Mutating an antibody Fv against an acyl carrier protein

The site on this Nostocaceae acyl carrier protein posed a mixed chemical problem. Both ends of the chain lay within it, so a binder had to accommodate amides, carboxylates and backbone groups right beside hydrophobic side chains. All the structures and binding outcomes described here came from computation, and none was measured.

Target sequence: MTQQDIFNTVQAVVAKELANEQQKITLDANLIQDLGADYLDLIAMFQTLEDTFNTKIPHREAKQLVTVQQIVNYINQKVFI

Starting Fv: VH: EVQLQESGPSLVKPSQTLSLTCSVTGDSVTNGFWSWIRKFPGNKLEYMGYISHTGSTYYHPSLKSRISITRDTSKNQYYLQLNSVTTEDTATYYCASLQKGVWGAGTTVTVSS VL: DIVLTQSPATLSVTPGDSVSLSCRASQSIDNNLHWYQQKSHESPRLLIKYASTLLSGIPSRFSGSGSGTDFTLSINSVETEDFGMYFCQQSLNSPETFGGGTKLEIK

Predicted complex (target, then binder):
């Protein structure tokens, strides 16, 4: 699974969960400032990411992931452990 | 500990379908991403594709017309089918989970008349 | 496809020597470069992920460096168990690609 595959998958999840156009979901997009996520949106989104990638994203770590790039990087590192 | 083991024929004739089995122990085939990779004579490695925890598949574009990756969750196995093989498909075939950093021992398949 | 060129093809050393293996990418792959070891009659083993992150259980004499296009695997004081093939692999873009390998052999 490549970084491009992970990005494409994260982009689809974010577009669905945050009701955003997929083209707005760039690597540098800020989940709150650029994509308009609130707290409940973030909880739902991270639960979907956990299910999609079959991994755990503890709340303490999830709250530090504020851009799409940070999510992609986090998942990249988790899938090789 | 996760372990993978390939099984299948060592000799396949041109134009036939190559079918391989990967038996997974120490984890469920429904948990993670499960790949097929092959190594040609001369040590060239090629990534062939994967099957995900949901059963979704990815295939290398050059193989997409001939490859199929499937699974049987009750046997904890996943499978490679490669149709219409030629002598250029002669290789050692590995099942692997790149997520978990584990590879099977590999099985050598020769395509010859 | 992203081409990975490994050099040298063969590296002959005496146990105790320190060595460096090169992997060069045809385009920038940032840190999306992984190193594997494959000993005779064994499966490949992941040593280093993301250019420099050593996997748990891998001896500390192994290290990785580089980013962009130029990457190095270093082995400080080679041990007899280290002889075998070493491959780099990129995971930036599909298809994933591997280098041609470097054979580390006893002099």
């Amino acid at each position: 699974m490549t970084q491009q595959d992970i990005f494409n998958t994260v982009q689809a999840v974010v577009a669905k969960e945050l009701a955003n156009e997929q083209q707005k979901i760039t690597l540098d997009a800020n989940l709150i400032q650029d994509l308009g996520a609130d707290y409940l949106d973030l909880i739902a989104m991270f639960q979907t990411l956990e299910d999609t990638f079959n991994t755990k994203i503890p709340h303490r770590e999830a709250k530090q992931l504020v851009t799409v790039q940070q999510i992609v990087n986090y998942i990249n590192q988790k899938v090789f452990i | 500990e996760v372990q993978l083991q390939e099984s299948g024929p060592s000799l396949v004739k041109p134009s036939q379908t190559l079918s391989l089995t990967c038996s997974v122990t120490g984890d469920s085939v429904t948990n993670g991403f499960w790949s097929w990779i092959r190594k040609f004579p001369g040590n060239k490695l090629e990534y062939m594709g994967y099957i995900s925890h949901t059963g979704s598949t990815y295939y290398h574009p050059s193989l997409k017309s001939r490859i199929s990756i499937t699974r049987d969750t009750s046997k904890n196995q996943y499978y490679l089918q490669l149709n219409s093989v030629t002598t250029e498909d002669t290789a050692t075939y590995y099942c692997a989970s790149l997520q978990k950093g584990v590879w099977g021992a590999g099985t050598t398949v020769t395509v010859s008349s | 496809d992203i081409v990975l060129t490994q050099s040298p093809a063969t590296l002959s050393v005496t146990p105790g020597d320190s060595v460096s293996l090169s992997c060069r990418a045809s385009q920038s792959i940032d840190n999306n470069l992984h190193w594997y070891q494959q000993k005779s009659h064994e499966s490949p083993r992941l040593l280093i992920k993301y250019a420099s992150t050593l996997l748990s259980g891998i001896p500390s004499r192994f290290s990785g460096s580089g980013s962009g296009t130029d990457f190095t695997l270093s082995i400080n004081s080679v041990e007899t168990e280290d002889f075998g093939m070493y491959f780099c692999q990129q995971s930036l873009n599909s298809p994933e690609t591997f280098g041609g390998g470097t054979k580390l052999e006893i002099k």

Residues are numbered sequentially along each chain, without an antibody numbering scheme. In the starting model, light CDR-L3 lay along the target's first few residues, the heavy CDR-H1 and CDR-H2 loops reached target Asn54, and light CDR-L2, nearby framework and heavy CDR-H3 met the target's C-terminal end. Each trial was compared with the parent sequence, meaning the best design up to that point.

Trial 1. Histidine in place of light Tyr50, in CDR-L2, left the Fv a stronger predicted binder and was carried forward. Tyrosine had hydrogen-bonded to target Asn76, including its backbone, and lain against Asn76, Gln77 and Phe80. Histidine kept only the packing with Gln77 and Phe80. The smaller ring may have fitted more comfortably, but lost contacts hardly explained a gain.

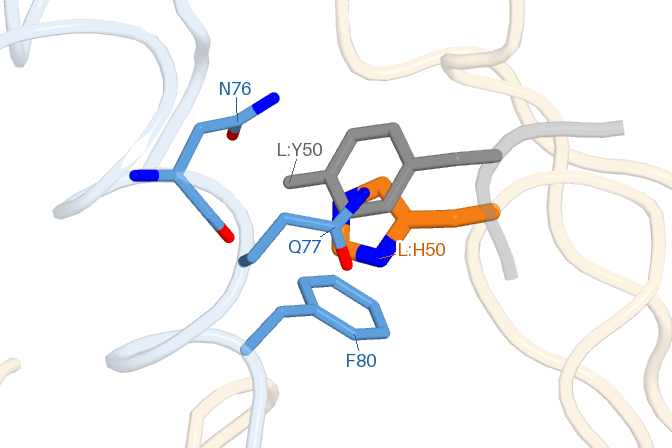
Histidine in place of light Tyr50 near target Asn76, Gln77 and Phe80, with the old side chain gray, the new one orange and target residues blue. Each close-up shows one of several predicted models, with close polar atoms joined by dashes; the text counts only contacts that most of the models share.

Trial 2. The binder was altered by tyrosine in place of heavy Phe33, in CDR-H1, and its predicted grip stayed about as it was. Both rings rested against target Met1, and the added hydroxyl found no steady partner. The parent sequence was retained.

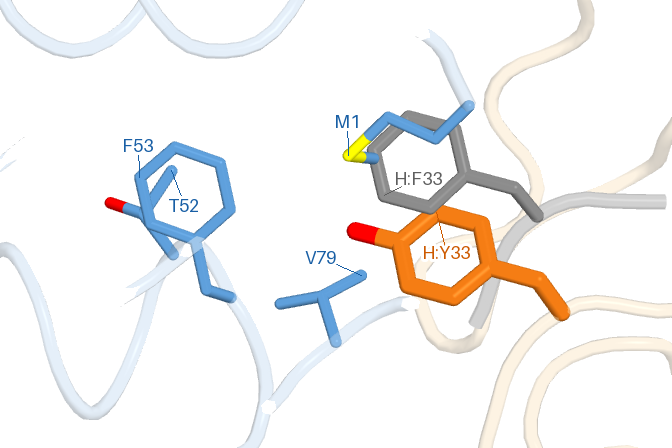
Tyrosine in place of heavy Phe33, with target Met1, Thr52, Phe53 and Val79.

Trial 3. With glutamine in place of light Thr53 and asparagine in place of light Leu92, predicted affinity was higher, and both were kept. In CDR-L2, the longer glutamine reached target Gln77 with a hydrogen bond where threonine had made no lasting contact. In CDR-L3, Asn92 gave up leucine's packing against target Gln3 but preserved the main-chain bond to Gln4. Amides plausibly suited these polar surroundings, although neither mutation was tested alone.

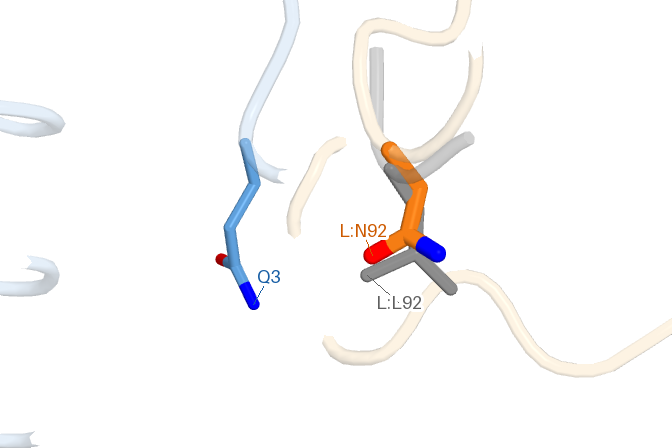
Asparagine in place of light Leu92, beside target Gln3.

Trial 4. Next came tyrosine in place of heavy Asn31 and histidine in place of light Ser94, giving a much looser predicted binder that was set aside. Tyr31, in CDR-H1, traded a hydrogen bond to target Asn54 for packing on Asp51 and Asn54. Ser94, in CDR-L3, had bonded to target Thr2 and Asp5 and, through backbone, to Gln4; histidine leaned on Thr2 and Asp5 but bonded only to Asp5. Heavy His53 also lost its hold on target Asp51 and Asn54. New bonds formed elsewhere, suggesting that the larger rings had shifted the fit.

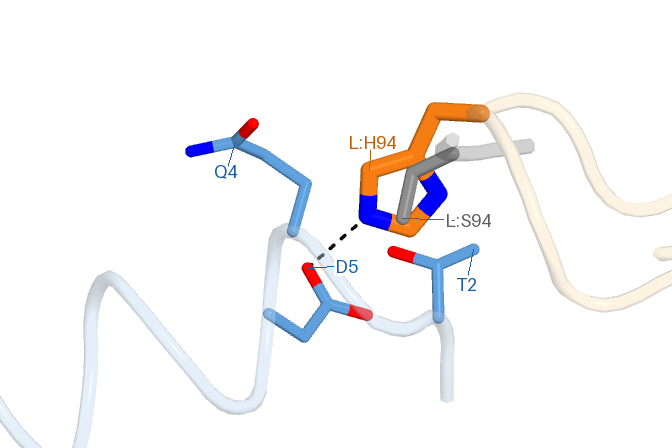
Histidine in place of light Ser94, with target Thr2, Gln4 and Asp5.

Trial 5. Glutamine in place of light Glu96, in CDR-L3, left an about equally good predicted binder and was not adopted. The hydrogen bond to the backbone of target Met1 disappeared while packing on Thr2 remained. Heavy Gln99 gained contact with target Phe80 and light Asp30 bonded to target Gln3, perhaps offsetting the loss.

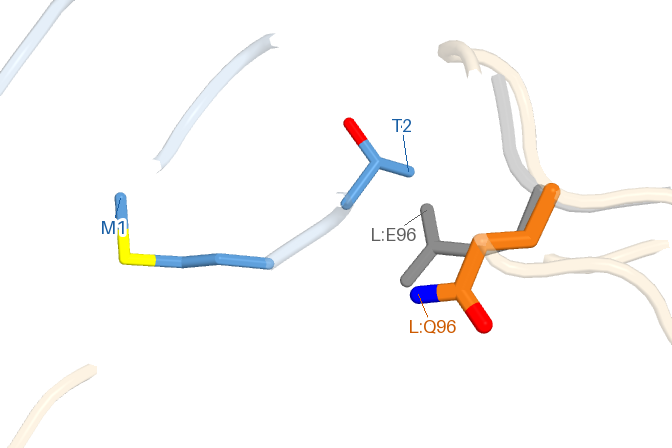
Glutamine in place of light Glu96, near target Met1 and Thr2.

Trial 6. Tyrosine in place of heavy Phe33, together with isoleucine in place of light Asp30, loosened the predicted grip, so the parent sequence stood. Tyr33 still lay on target Met1 and now also bonded to the Thr52 backbone. Residue 30, in CDR-L1, only grazed target Gln3 in either form. Since Tyr33 had been neutral on an earlier parent, suspicion fell on the hydrophobic isoleucine at a polar edge, but the contacts did not settle it.

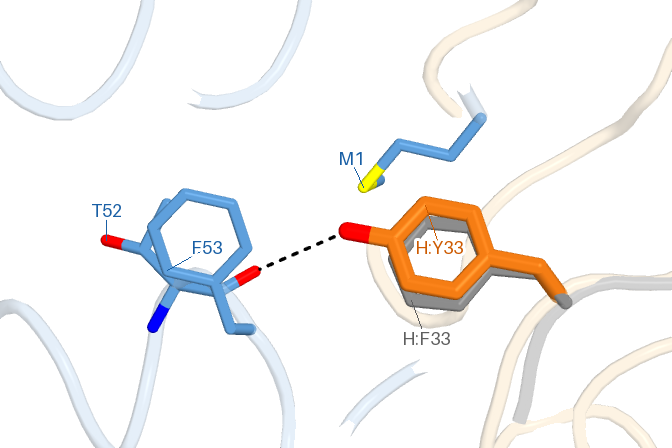
Tyrosine in place of heavy Phe33, with target Met1, Thr52 and Phe53.

Trial 7. For aspartate in place of light Ser91, predicted affinity was far lower, and the mutation was dropped. This CDR-L3 serine had made a main-chain hydrogen bond with target Gln3. The variant could not be placed reliably on the target, so its contacts were unknown. A larger, charged group may have disturbed a close backbone approach.

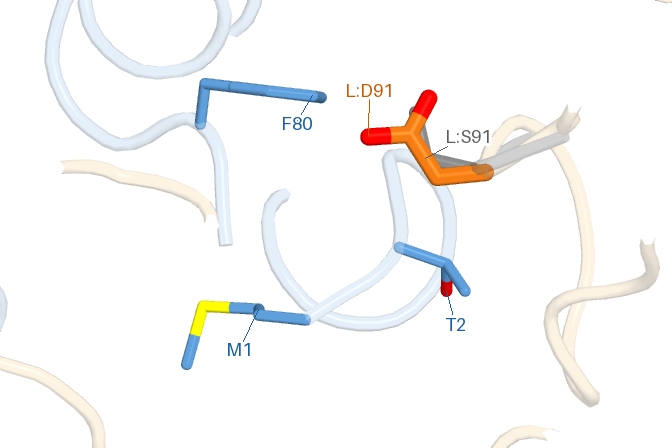
Aspartate in place of light Ser91, with target Met1, Thr2 and Phe80.

Trial 8. Serine in place of heavy His53 and arginine in place of light Ser94 were evaluated together, and the result was a far looser predicted binder, also discarded. In CDR-H2, histidine had bonded to the target Asp51 backbone and packed against Asn54, whereas serine bonded to the Thr52 backbone. Arg94 formed a salt bridge with target Asp5 but lost the bond to Thr2. Light Glu96 came close to the like-charged Asp5, and the bonds from heavy Asn31 to target Asn54 and light Asn92 to target Gln4 vanished. Either mutation could have contributed.

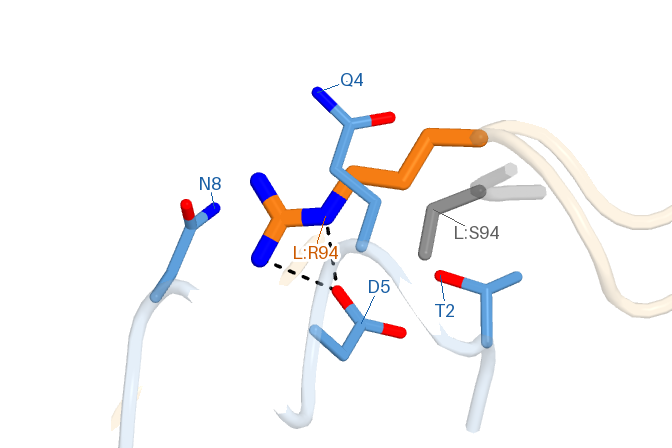
Arginine in place of light Ser94, with target Thr2, Gln4, Asp5 and Asn8.

Trial 9. Aspartate in place of heavy Gly101, in CDR-H3, left predicted binding essentially unchanged. Neither residue made a lasting target contact. Heavy Phe33, Tyr50 and Leu98 gained packing on target Ile81 without evident benefit, and the parent sequence kept its glycine.

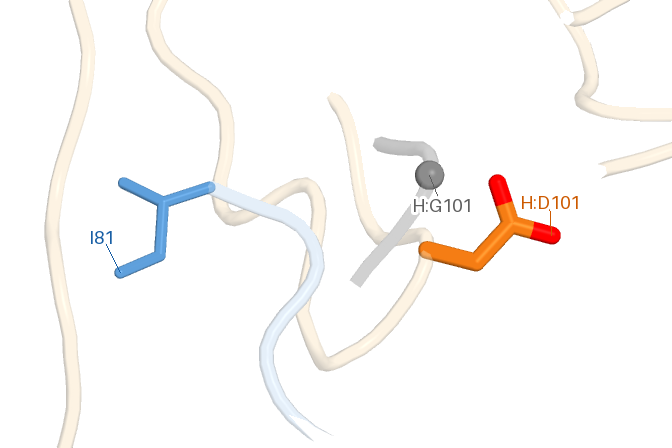
Aspartate in place of heavy Gly101, with target Ile81.

Trial 10. The binder was altered by asparagine in place of light Asp30 and glutamine in place of light Glu96, which tightened its predicted grip and gave a new parent sequence. Asn30 still only brushed target Gln3, and Gln96 again lost the Met1 bond while staying against Thr2. Gln96 alone had been neutral, so the gain apparently needed Asn30, by itself or in combination. The contacts offered no explanation. Shedding negative charge while remaining polar may have suited this acidic target, a reading consistent with the isoleucine result.

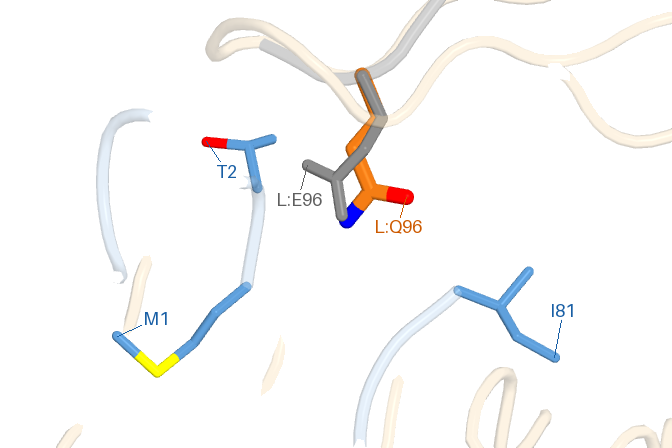
Glutamine in place of light Glu96, with target Met1, Thr2 and Ile81.

Trial 11. With asparagine in place of light Lys49 and alanine in place of light Ser94, predicted affinity fell sharply, and neither was kept. The framework lysine had packed against target Ile81, whereas the shorter asparagine merely skimmed Gln77. Alanine, lacking a hydroxyl, lost the bonds to target Thr2 and Asp5. Heavy Leu98 picked up Ile81, but both ends of the target had lost a contact, so the cost could not be apportioned.

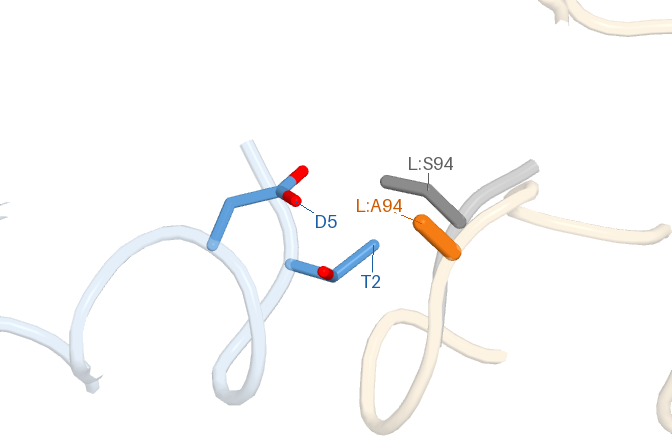
Alanine in place of light Ser94, near target Thr2 and Asp5.

Trial 12. Valine in place of heavy Thr30 was tested with tyrosine in place of light Asn31, yielding a looser predicted binder that was not pursued. Heavy residue 30, in CDR-H1, had no stable target contact either way. Light Asn31, in CDR-L1, had hydrogen-bonded to target Gln77, and tyrosine put nothing in its stead. Heavy Asn31 also lost its bond to target Asn54, and packing around Phe80 and Ile81 was rearranged. The missing polar contacts were a plausible cause.

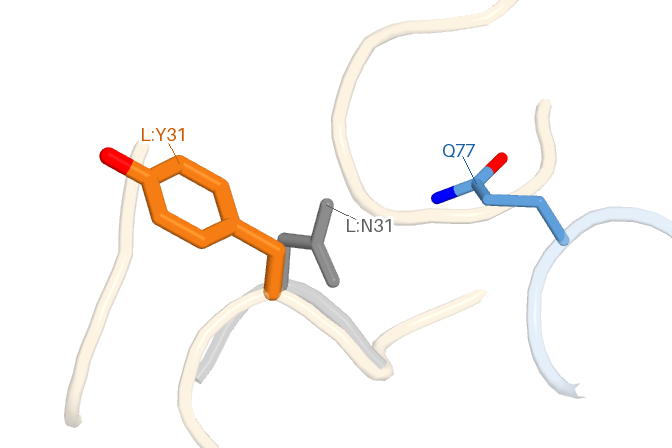
Tyrosine in place of light Asn31, with target Gln77.

Trial 13. Glutamine in place of heavy Gly32 and tryptophan in place of heavy Tyr50 left a stronger predicted binder, which became the parent sequence. In CDR-H2, tyrosine had touched only target Met1, while the broader indole spanned Met1 and Ile81. Residue 32, in CDR-H1, remained at the fringe of target Asn54, although neighboring heavy Asn31 now made its bond to Asn54 through backbone. Bridging the two hydrophobic termini was the likelier explanation, but the mutations were not separated.

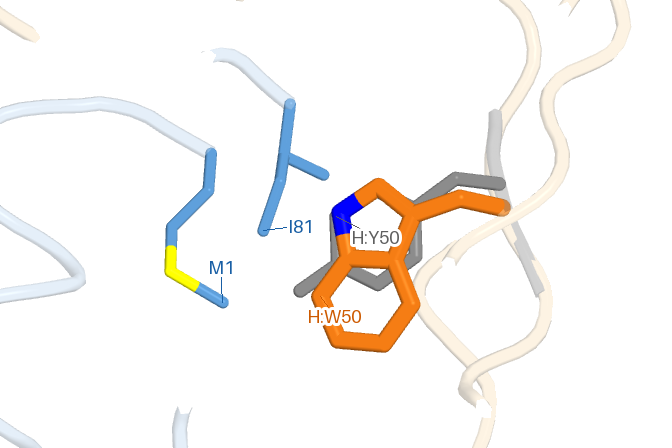
Tryptophan in place of heavy Tyr50, with target Met1 and Ile81.

Trial 14. Leucine in place of heavy Asn31, along with valine in place of heavy Phe33, greatly loosened the predicted grip, and both were rejected. Asn31 had made the backbone bond to target Asn54, and Phe33 had covered Met1, Asn54 and Ile81. No trustworthy arrangement of the new complex emerged. Valine was probably too small to stand in for an aromatic ring, though leucine may also have unsettled the loop.

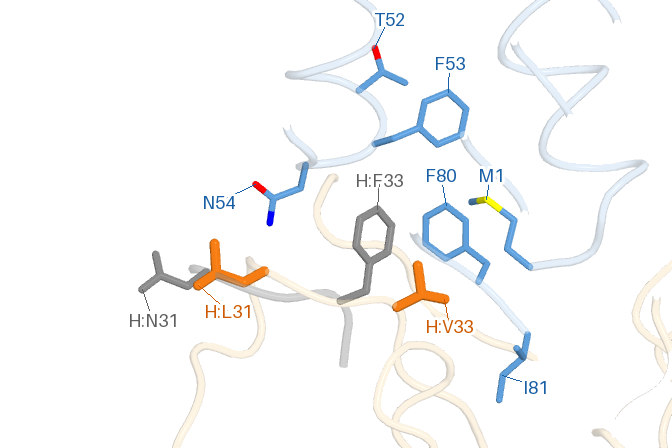
Valine in place of heavy Phe33 and leucine in place of heavy Asn31, with target Met1, Asn54, Phe80 and Ile81.

Trial 15. For arginine in place of light Ser94, this time alone, predicted affinity was much lower, and serine stayed. A salt bridge to target Asp5 replaced serine's hydrogen bonds to Thr2, Gln4 and Asp5, and added contacts with target Ile81 did not compensate. Histidine, alanine and arginine had all lost the Thr2 bond, suggesting that this spot needed a small hydroxyl more than a complementary charge.

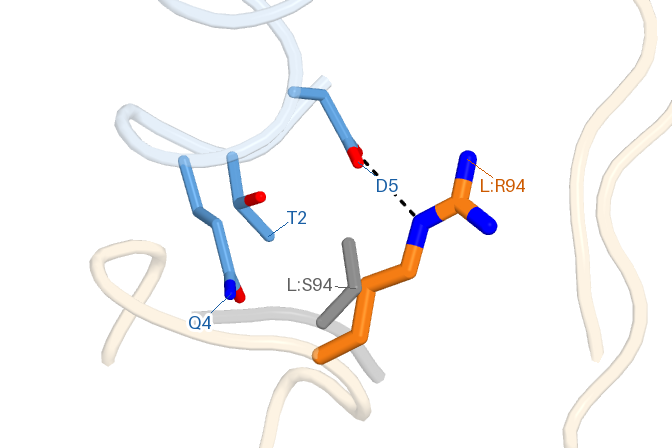
Arginine in place of light Ser94, with target Thr2, Gln4 and Asp5.

Trial 16. Phenylalanine in place of light Asn92 produced a far looser predicted binder and was not retained. The ring packed against target Gln3 and the main-chain bond to Gln4 survived, but light Ser94 lost its bond to target Thr2. Hydrophobic bulk may have nudged CDR-L3 out of position, in keeping with the earlier gain when leucine left this site.

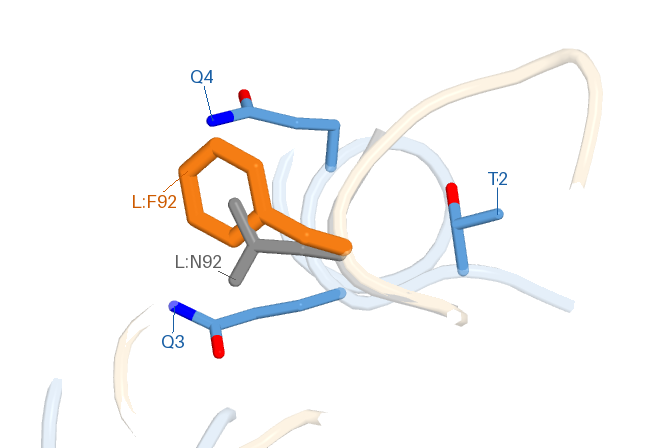
Phenylalanine in place of light Asn92, with target Thr2, Gln3 and Gln4.

The best design was the one from trial 13, with a confidently modelled interface and far better predicted binding than the start. It carried heavy Gln32 and Trp50, and light Asn30, His50, Gln53, Asn92 and Gln96.

Final Fv: VH: EVQLQESGPSLVKPSQTLSLTCSVTGDSVTNQFWSWIRKFPGNKLEYMGWISHTGSTYYHPSLKSRISITRDTSKNQYYLQLNSVTTEDTATYYCASLQKGVWGAGTTVTVSS VL: DIVLTQSPATLSVTPGDSVSLSCRASQSINNNLHWYQQKSHESPRLLIKHASQLLSGIPSRFSGSGSGTDFTLSINSVETEDFGMYFCQQSNNSPQTFGGGTKLEIK

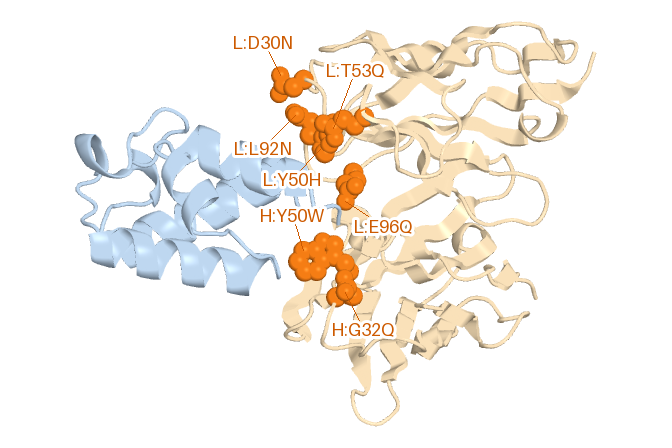
The whole final complex, with the target pale blue, the binder pale orange and side chains that differ from the start as orange spheres.

The predictions favored a binder that held both ends of this target. At the N-terminus, that meant serines at light 91 and 94 and a small amide at light 92, preserving backbone pairing with target Gln3 and Gln4 and hydrogen bonds to Thr2 and Asp5. Target Met1 and Ile81 suited aromatic cover from heavy 33 and 50, while light His34, Leu46 and Lys49 and heavy Leu98 enclosed Phe80, and heavy Gln99 bonded to the adjacent backbone.

Around these anchors, the models favored polar side chains: light His50, Gln53 and Asn31 near target Asn76 and Gln77, heavy Asn31 and His53 near target Asp51 and Asn54, and neutral amides at light 30 and 96. Several of these preferences rested on paired mutations. The clearest things to avoid were a carboxylate at light 91, a bulky hydrophobic ring at light 92 and any loss of the serine at light 94, even in exchange for a salt bridge.